# Mutations in an antibody Fv designed against a HemS/ChuX domain protein

The target is a haemin-degrading HemS/ChuX domain-containing protein from the TACK group, possibly a single domain of it.

Target sequence: MLFDLLSDIVANDDVLLIVKNNGATSETRSNSLSIRQKEKWITIGDNDGPAHMHVNSEKIKSAEFVQEVKPERTSFSVQFFDDNKERVLAAFFTKMYDDSKKLIPARKNAYDELKQKFSSKIKF

Starting heavy and light chains, each numbered sequentially: VH: EVQLVESGGGLVQPGGSLRLSCAASGFDLRKHHIHWVRQAPGKGLEWVAYINAKDGSTSYADSVKGRFTISADTSKNTAYLQMNSLRAEDTAVYYCARGMIRRRGNTLIYYDNVLDYWGQGTLVTVSS VL: DIQMTQSPSSLSASVGDRVTITCRASQSIGSQLAWYQQKPGKAPKLLIYSASTLQSGVPSRFSGSRSGTDFTLTISSLQPEDFATYYCQQDYSDTVTFGQGTKVEIK

All structures and binding outcomes below are computed predictions, and none has been measured.

## 1. Heavy Leu108 and light Tyr92

This mutant has aspartate in place of heavy Leu108 and isoleucine in place of light Tyr92. Leu108, in CDR-H3, pairs its backbone with target strand residue Ile35. Tyr92, in CDR-L3, packs against target Glu39 and hydrogen-bonds to it backbone to backbone.

With these mutations adopted, the binder is predicted to bind far more loosely, and the starting design remains the current lead. No reliable bound structure emerges. A charge beside the paired strand or the loss of the aromatic ring could be responsible, but the effects cannot be separated.

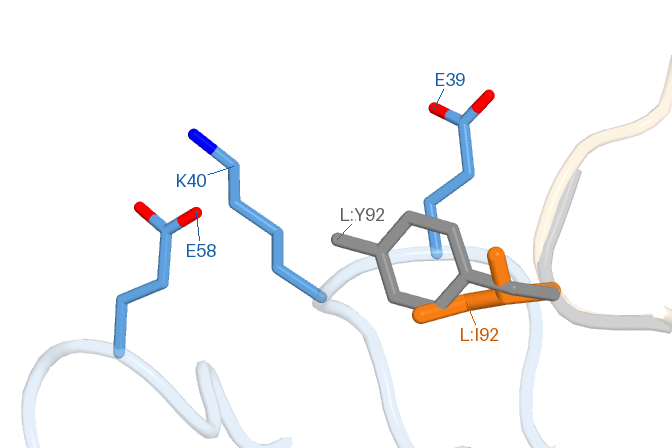
Isoleucine (orange) in place of light Tyr92 (gray), overlaid on the earlier design's pose near target Glu39, Lys40 and Glu58 (blue). Each close-up shows one of several predicted models, with close polar atoms joined by dashes; the text follows the consensus of the predictions, so the two can differ.

## 2. Heavy Thr107

The mutation is glutamate in place of heavy Thr107, a CDR-H3 residue that hydrogen-bonds to the backbone of target Val10 and Leu33 and packs against Ala11.

Once glutamate is in the sequence, predicted affinity is far lower, and the mutation is dropped. The model cannot place this mutant with confidence. Threonine can donate a hydrogen bond to a backbone carbonyl, whereas a charged glutamate cannot and is costly to bury, which may explain the loss.

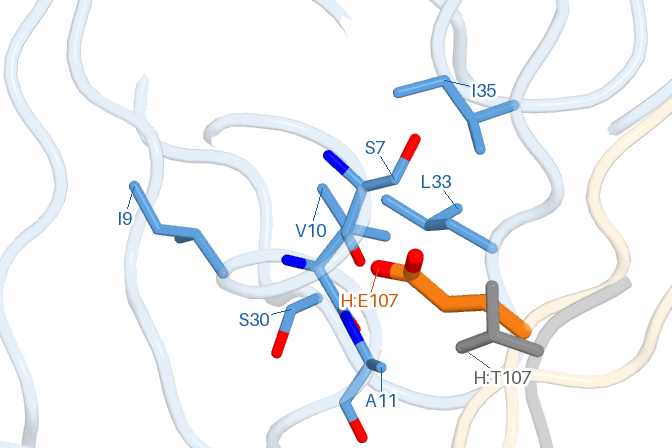
Glutamate in place of heavy Thr107, overlaid on the earlier design's pose near target Val10, Ala11 and Leu33.

## 3. Heavy Leu108 and light Tyr92

Here isoleucine stands in place of heavy Leu108 and histidine in place of light Tyr92. The original residues pair with the backbone of target Ile35 and Glu39, respectively, and the tyrosine also lies against Glu39.

The mutant's predicted grip is about as tight as before, so the current lead stays. Both new residues reproduce the old contacts, although light Ser93 loses its hydrogen bond to Glu39. Set beside the first mutant, this suggests that a hydrophobic side chain at 108 together with a ring at 92 preserves the backbone pairing.

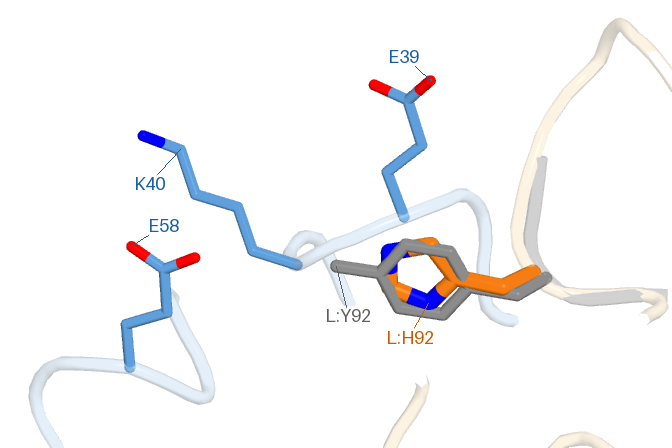
Histidine in place of light Tyr92, with target Glu39, Lys40 and Glu58.

## 4. Heavy Thr107 and light Asp94

This mutant carries glutamine in place of heavy Thr107 and glycine in place of light Asp94. Thr107 contacts target Val10, Ala11 and Leu33, while Asp94, in CDR-L3, packs against target Lys38 and forms a salt bridge with it.

With this pair adopted, the binder is expected to bind more loosely, and neither mutation is kept. Gln107 hydrogen-bonds to target Asp13 and the backbone of Val10 and Ser30, and packs against Val10, Ala11 and Ser32. Gly94 only grazes Lys38 and Glu39. The missing salt bridge is a plausible cause, though it is not tested alone. Glutamine allows a bound structure where glutamate did not, hinting that position 107 is sensitive to negative charge.

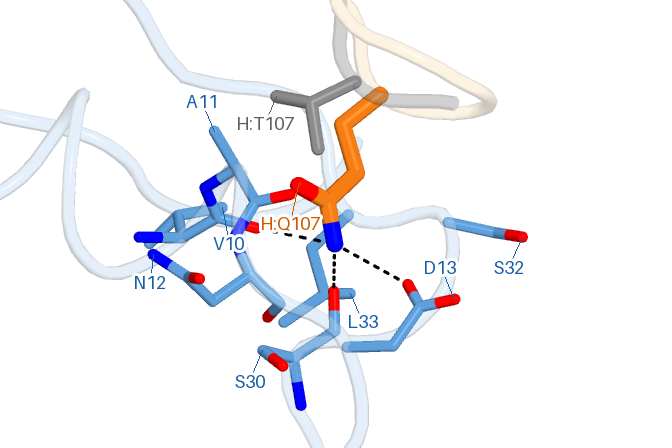
Glutamine in place of heavy Thr107, with target residues including Val10, Ala11, Asp13, Ser30 and Ser32.

## 5. Light Ser93

The mutation is proline in place of light Ser93, which hydrogen-bonds to target Glu39 from CDR-L3.

Once proline is in the sequence, computed affinity is far lower, and the current lead is unchanged. The prediction settles on no dependable complex. The third mutant lost this hydrogen bond at no evident cost, so the likelier problem is that proline constrains the backbone between Tyr92 and Asp94, both of which contact the target.

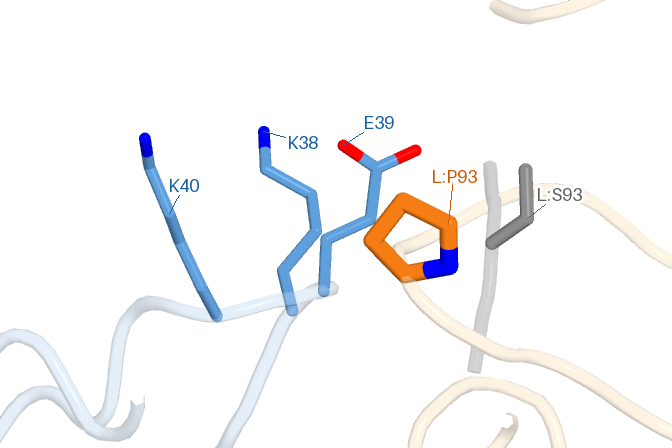
Proline in place of light Ser93, overlaid on the earlier design's pose near target Lys38, Glu39 and Lys40.

## 6. Light Gln32 and light Asp91

This mutant has leucine in place of light Gln32 and alanine in place of light Asp91. Gln32, in CDR-L1, packs against target Gln37. Asp91, in CDR-L3, makes no stable contact with the target.

The mutant's modelled grip is tighter than before, and it becomes the current lead. Leu32 still packs against Gln37, and Ala91 has no steady partner. Elsewhere, heavy Asn106 gains contact with target Ser32, heavy Ile109 with Ser7, and light Ser31 hydrogen-bonds to the Met1 backbone. Heavy Arg104 no longer sits near the like-charged target Lys117, while heavy Thr107 gives up its bond to Leu33. Less polar side chains may let the loops settle better, but neither mutation can be credited alone.

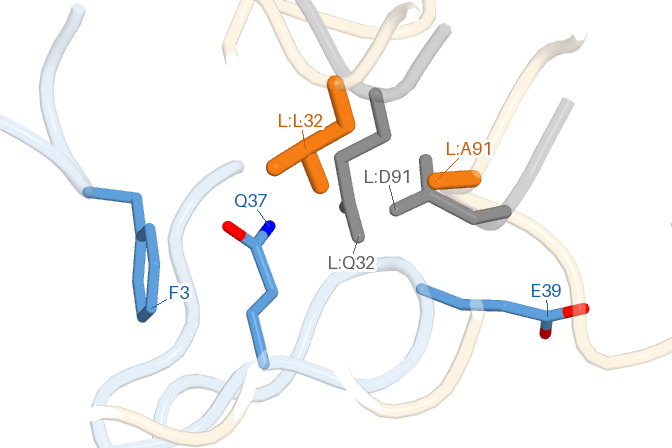
Leucine in place of light Gln32 and alanine in place of light Asp91, with target Phe3, Gln37 and Glu39.

## 7. Heavy Tyr50 and heavy Ile109

The mutations are glutamine in place of heavy Tyr50 and arginine in place of heavy Ile109. Tyr50, in CDR-H2, has no lasting target contact. Ile109, in CDR-H3, packs between target helix residues Phe3 and Ser7 and strand residue Ile35.

With these adopted, the binder is predicted to bind more loosely, and both are discarded. Arg109 keeps Ser7 and Ile35 and forms a salt bridge with target Asp8, but leaves Phe3. Heavy Thr107 regains its bond to Leu33, and heavy Asn106 loses target Ser32. This largely nonpolar patch probably suits isoleucine better, although Gln50, which also has no stable target contact, could act indirectly.

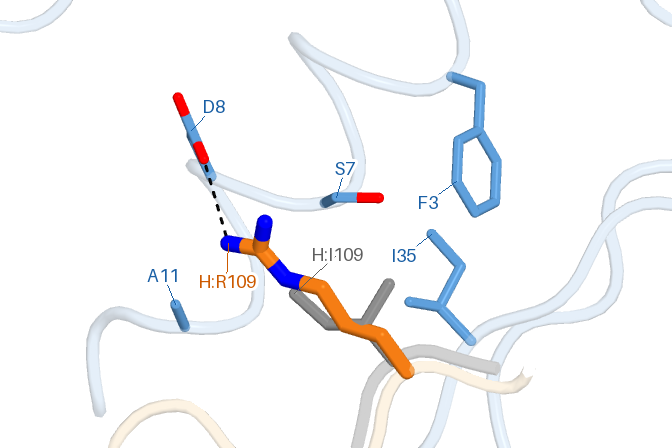
Arginine in place of heavy Ile109, with target Phe3, Ser7, Asp8, Ala11 and Ile35.

## 8. Heavy Arg102

The mutation is leucine in place of heavy Arg102, a CDR-H3 residue without a steady target contact.

Once leucine is in the sequence, predicted affinity is essentially unchanged, and the current lead keeps arginine. Leu102 does not engage the target either, so the charge here appears dispensable.

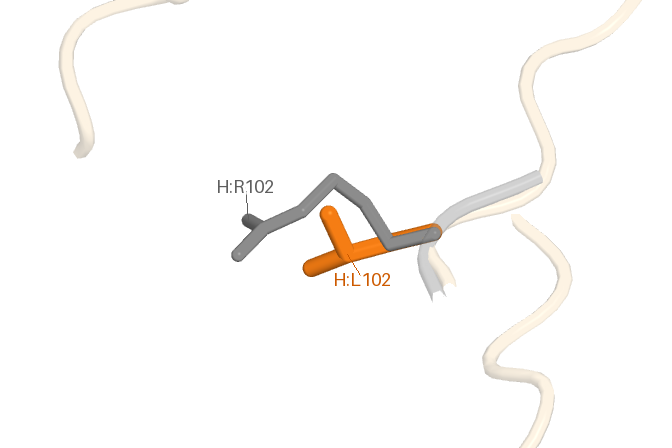
Leucine in place of heavy Arg102, with no target residue near enough to show.

## 9. Heavy Arg104 and heavy Leu108

This mutant carries tyrosine in place of heavy Arg104 and isoleucine in place of heavy Leu108. Arg104, in CDR-H3, forms a salt bridge with target Asp8 and packs against Ala11 on the same helix. Leu108 pairs with the Ile35 backbone.

The mutant's computed grip is about the same as before, and it is not carried forward. Tyr104 keeps Ala11 but lacks the salt bridge. Ile108 extends the backbone pairing to target Leu33, and heavy Thr107 gains packing against Val10. Either the salt bridge contributes little or these gains offset it.

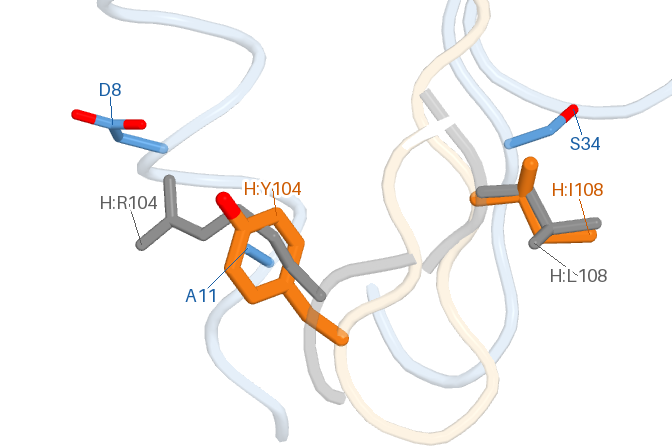
Tyrosine in place of heavy Arg104 and isoleucine in place of heavy Leu108, with target Asp8, Ala11 and Ser34.

## 10. Light Gly30

The mutation is glutamate in place of light Gly30, which lies in CDR-L1 and makes no stable target contact.

With glutamate adopted, the binder is predicted to bind more tightly, and this mutant becomes the current lead. Glu30 hydrogen-bonds to target Gln37 on the strand and Ser57 on a helix. Its long side chain apparently reaches polar groups that glycine leaves unused.

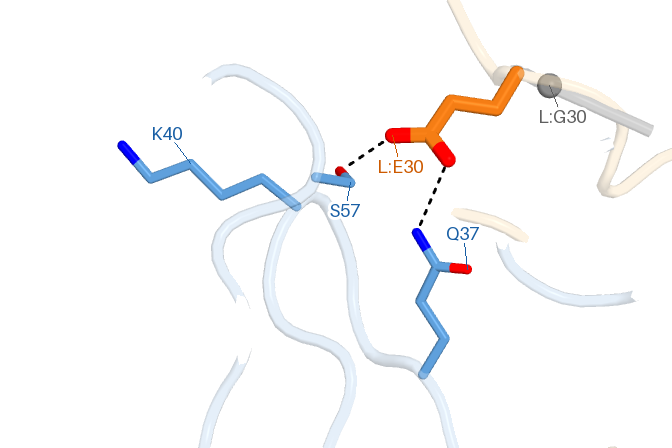
Glutamate in place of light Gly30, with target Gln37, Lys40 and Ser57.

## 11. Heavy Lys54 and heavy Tyr110

This mutant has methionine in place of heavy Lys54 and glutamine in place of heavy Tyr110. Lys54, in CDR-H2, forms a salt bridge with target Asp48. Tyr110, in CDR-H3, pairs with the Ile35 backbone and packs against Ser34 and Arg36.

Once both are in the sequence, expected affinity is lower, and the current lead stands. Met54 has no steady target partner. Gln110 retains the backbone pairing and the Arg36 contact but loses Ser34. Heavy Asp112 loses its salt bridge with Arg36 and heavy Arg104 its packing against Ala11, while heavy Leu108 gains a backbone bond to Leu33. The lost charge pairs and the missing ring may all contribute.

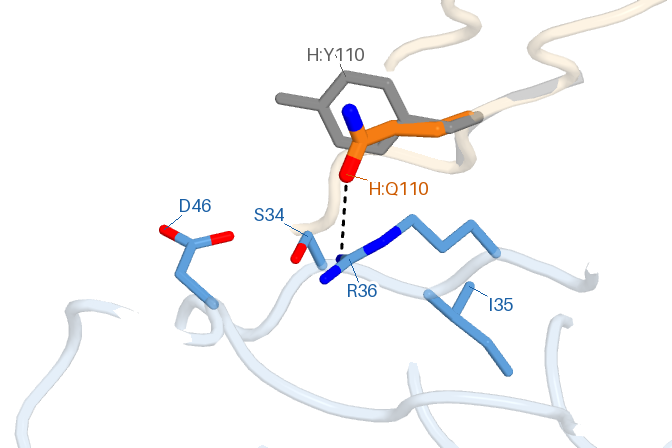
Glutamine in place of heavy Tyr110, with target Ser34, Ile35, Arg36 and Asp46.

## 12. Light Glu30

The mutation is asparagine in place of light Glu30, which hydrogen-bonds to target Gln37 and Ser57.

The mutant's predicted grip is far looser than before, so glutamate stays. Asn30 only brushes those residues. Heavy Arg104 loses contact with target Ala11, heavy Asn106 with Ser32, and light Ser31 with Met1, while light Asp94 comes near the like-charged Glu39. Shorter and uncharged, asparagine seems unable to anchor this edge of the interface.

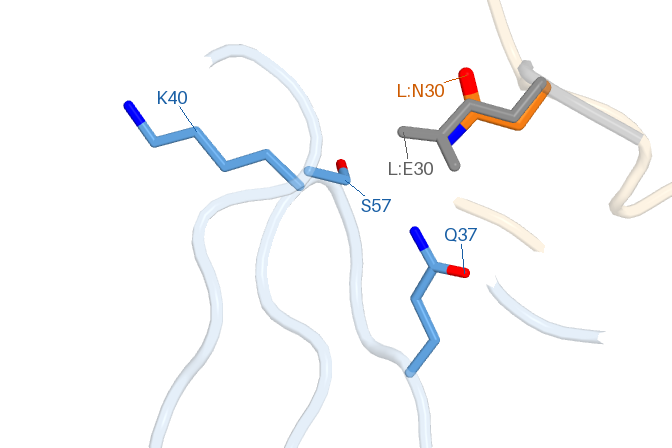
Asparagine in place of light Glu30, with target Gln37, Lys40 and Ser57.

## 13. Heavy Val114

The mutation is leucine in place of heavy Val114, near the end of CDR-H3 and without a lasting target contact.

With leucine adopted, the binder is predicted to bind far more loosely, and the mutation is dropped. Leu114 does not engage the target either, yet heavy Asn106 loses target Ser32 and light Ser50 loses a hydrogen bond to target Asp4. These changes do not explain so large an effect. The bigger side chain may disturb the base of the loop.

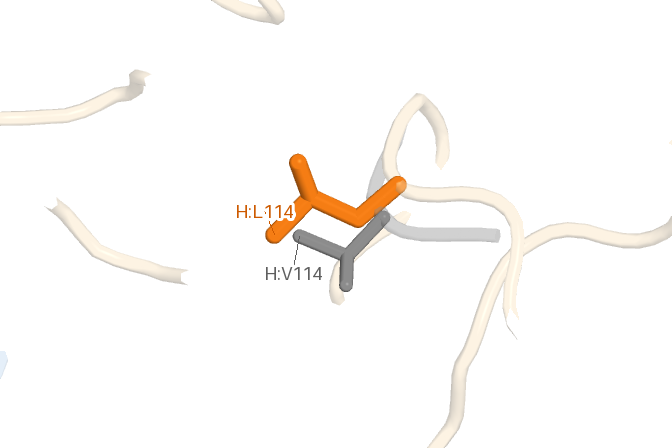
Leucine in place of heavy Val114, with no target residue near enough to show.

## 14. Light Ser50

The mutation is glutamine in place of light Ser50, which hydrogen-bonds to target helix residue Asp4 from CDR-L2.

Once glutamine is in the sequence, modelled affinity is about the same, and the current lead keeps serine. Gln50 preserves the bond, suggesting that either polar side chain serves. Heavy Asn106 loses target Ser32, light Ser31 loses Met1, and heavy Arg104 approaches Lys117, with no clear net cost.

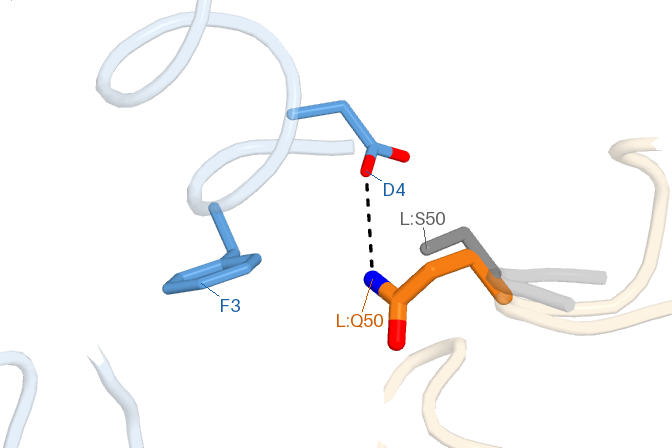
Glutamine in place of light Ser50, with target Phe3 and Asp4.

## 15. Heavy Arg104 and light Ser31

This mutant carries lysine in place of heavy Arg104 and tyrosine in place of light Ser31. Arg104 contacts target Asp8 and Ala11, and Ser31, in CDR-L1, hydrogen-bonds to the Met1 backbone.

The mutant's predicted grip is no tighter or looser to any clear degree, and neither mutation is kept. Lys104 maintains the salt bridge and packing, though it lies near target Lys117. Tyr31 packs against Met1 instead of bonding to it. Heavy Asn106 loses target Ser32, and light Ser50 loses Asp4. Both mutated positions appear to accept alternatives.

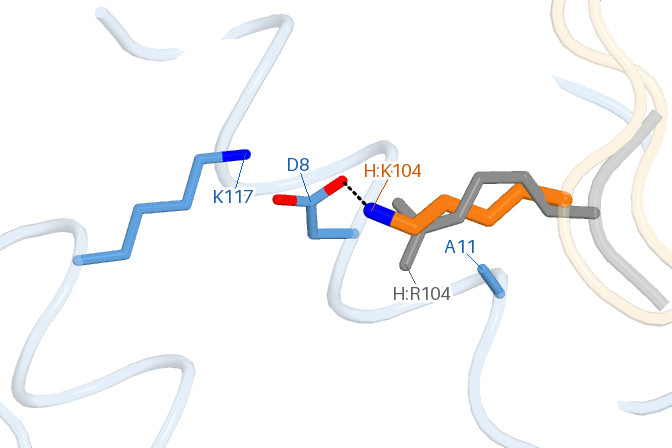
Lysine in place of heavy Arg104, with target Asp8, Ala11 and Lys117.

## The final design

The best design is the tenth mutant, with glutamate in place of Gly30, leucine in place of Gln32 and alanine in place of Asp91, all in the light chain. It is predicted to bind far more tightly than the starting design, and its modelled interface is moderately confident.

Final sequences: VH: EVQLVESGGGLVQPGGSLRLSCAASGFDLRKHHIHWVRQAPGKGLEWVAYINAKDGSTSYADSVKGRFTISADTSKNTAYLQMNSLRAEDTAVYYCARGMIRRRGNTLIYYDNVLDYWGQGTLVTVSS VL: DIQMTQSPSSLSASVGDRVTITCRASQSIESLLAWYQQKPGKAPKLLIYSASTLQSGVPSRFSGSRSGTDFTLTISSLQPEDFATYYCQQAYSDTVTFGQGTKVEIK

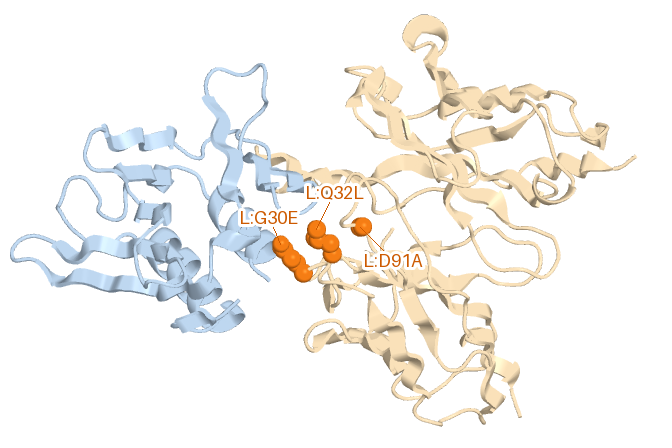
The whole final complex, with the target pale blue, the binder pale orange and side chains that differ from the start as orange spheres.

## What the target wants from a binder

The predictions favor a CDR-H3 that pairs with the target backbone at Ile35 through heavy positions 108 and 110, with leucine or isoleucine at 108 and tyrosine at 110. Heavy Ile109 and Tyr111 cover target Phe3, and heavy Thr107 supplies a hydrogen-bond donor for the Val10 backbone. Complementary charges surround this core: heavy Lys54 with target Asp48, heavy Asp112 with Arg36, and light Asp94 with Lys38. Their individual value is untested.

In the light chain, the predictions favor glutamate at 30 to reach target Gln37 and Ser57, leucine at 32 together with alanine at 91, and a ring at 92 against Glu39. Heavy 102 and 104 and light 31 and 50 tolerate the substitutions tried.

The clearest mutations to avoid are glutamate at heavy 107, proline at light 93, asparagine at light 30 and leucine at heavy 114, the last despite having no stable target contact. Charged residues at heavy 108 or 109, and the loss of side chains that bridge to Lys38 or Asp48, also accompany weaker predicted binding, though only alongside other mutations.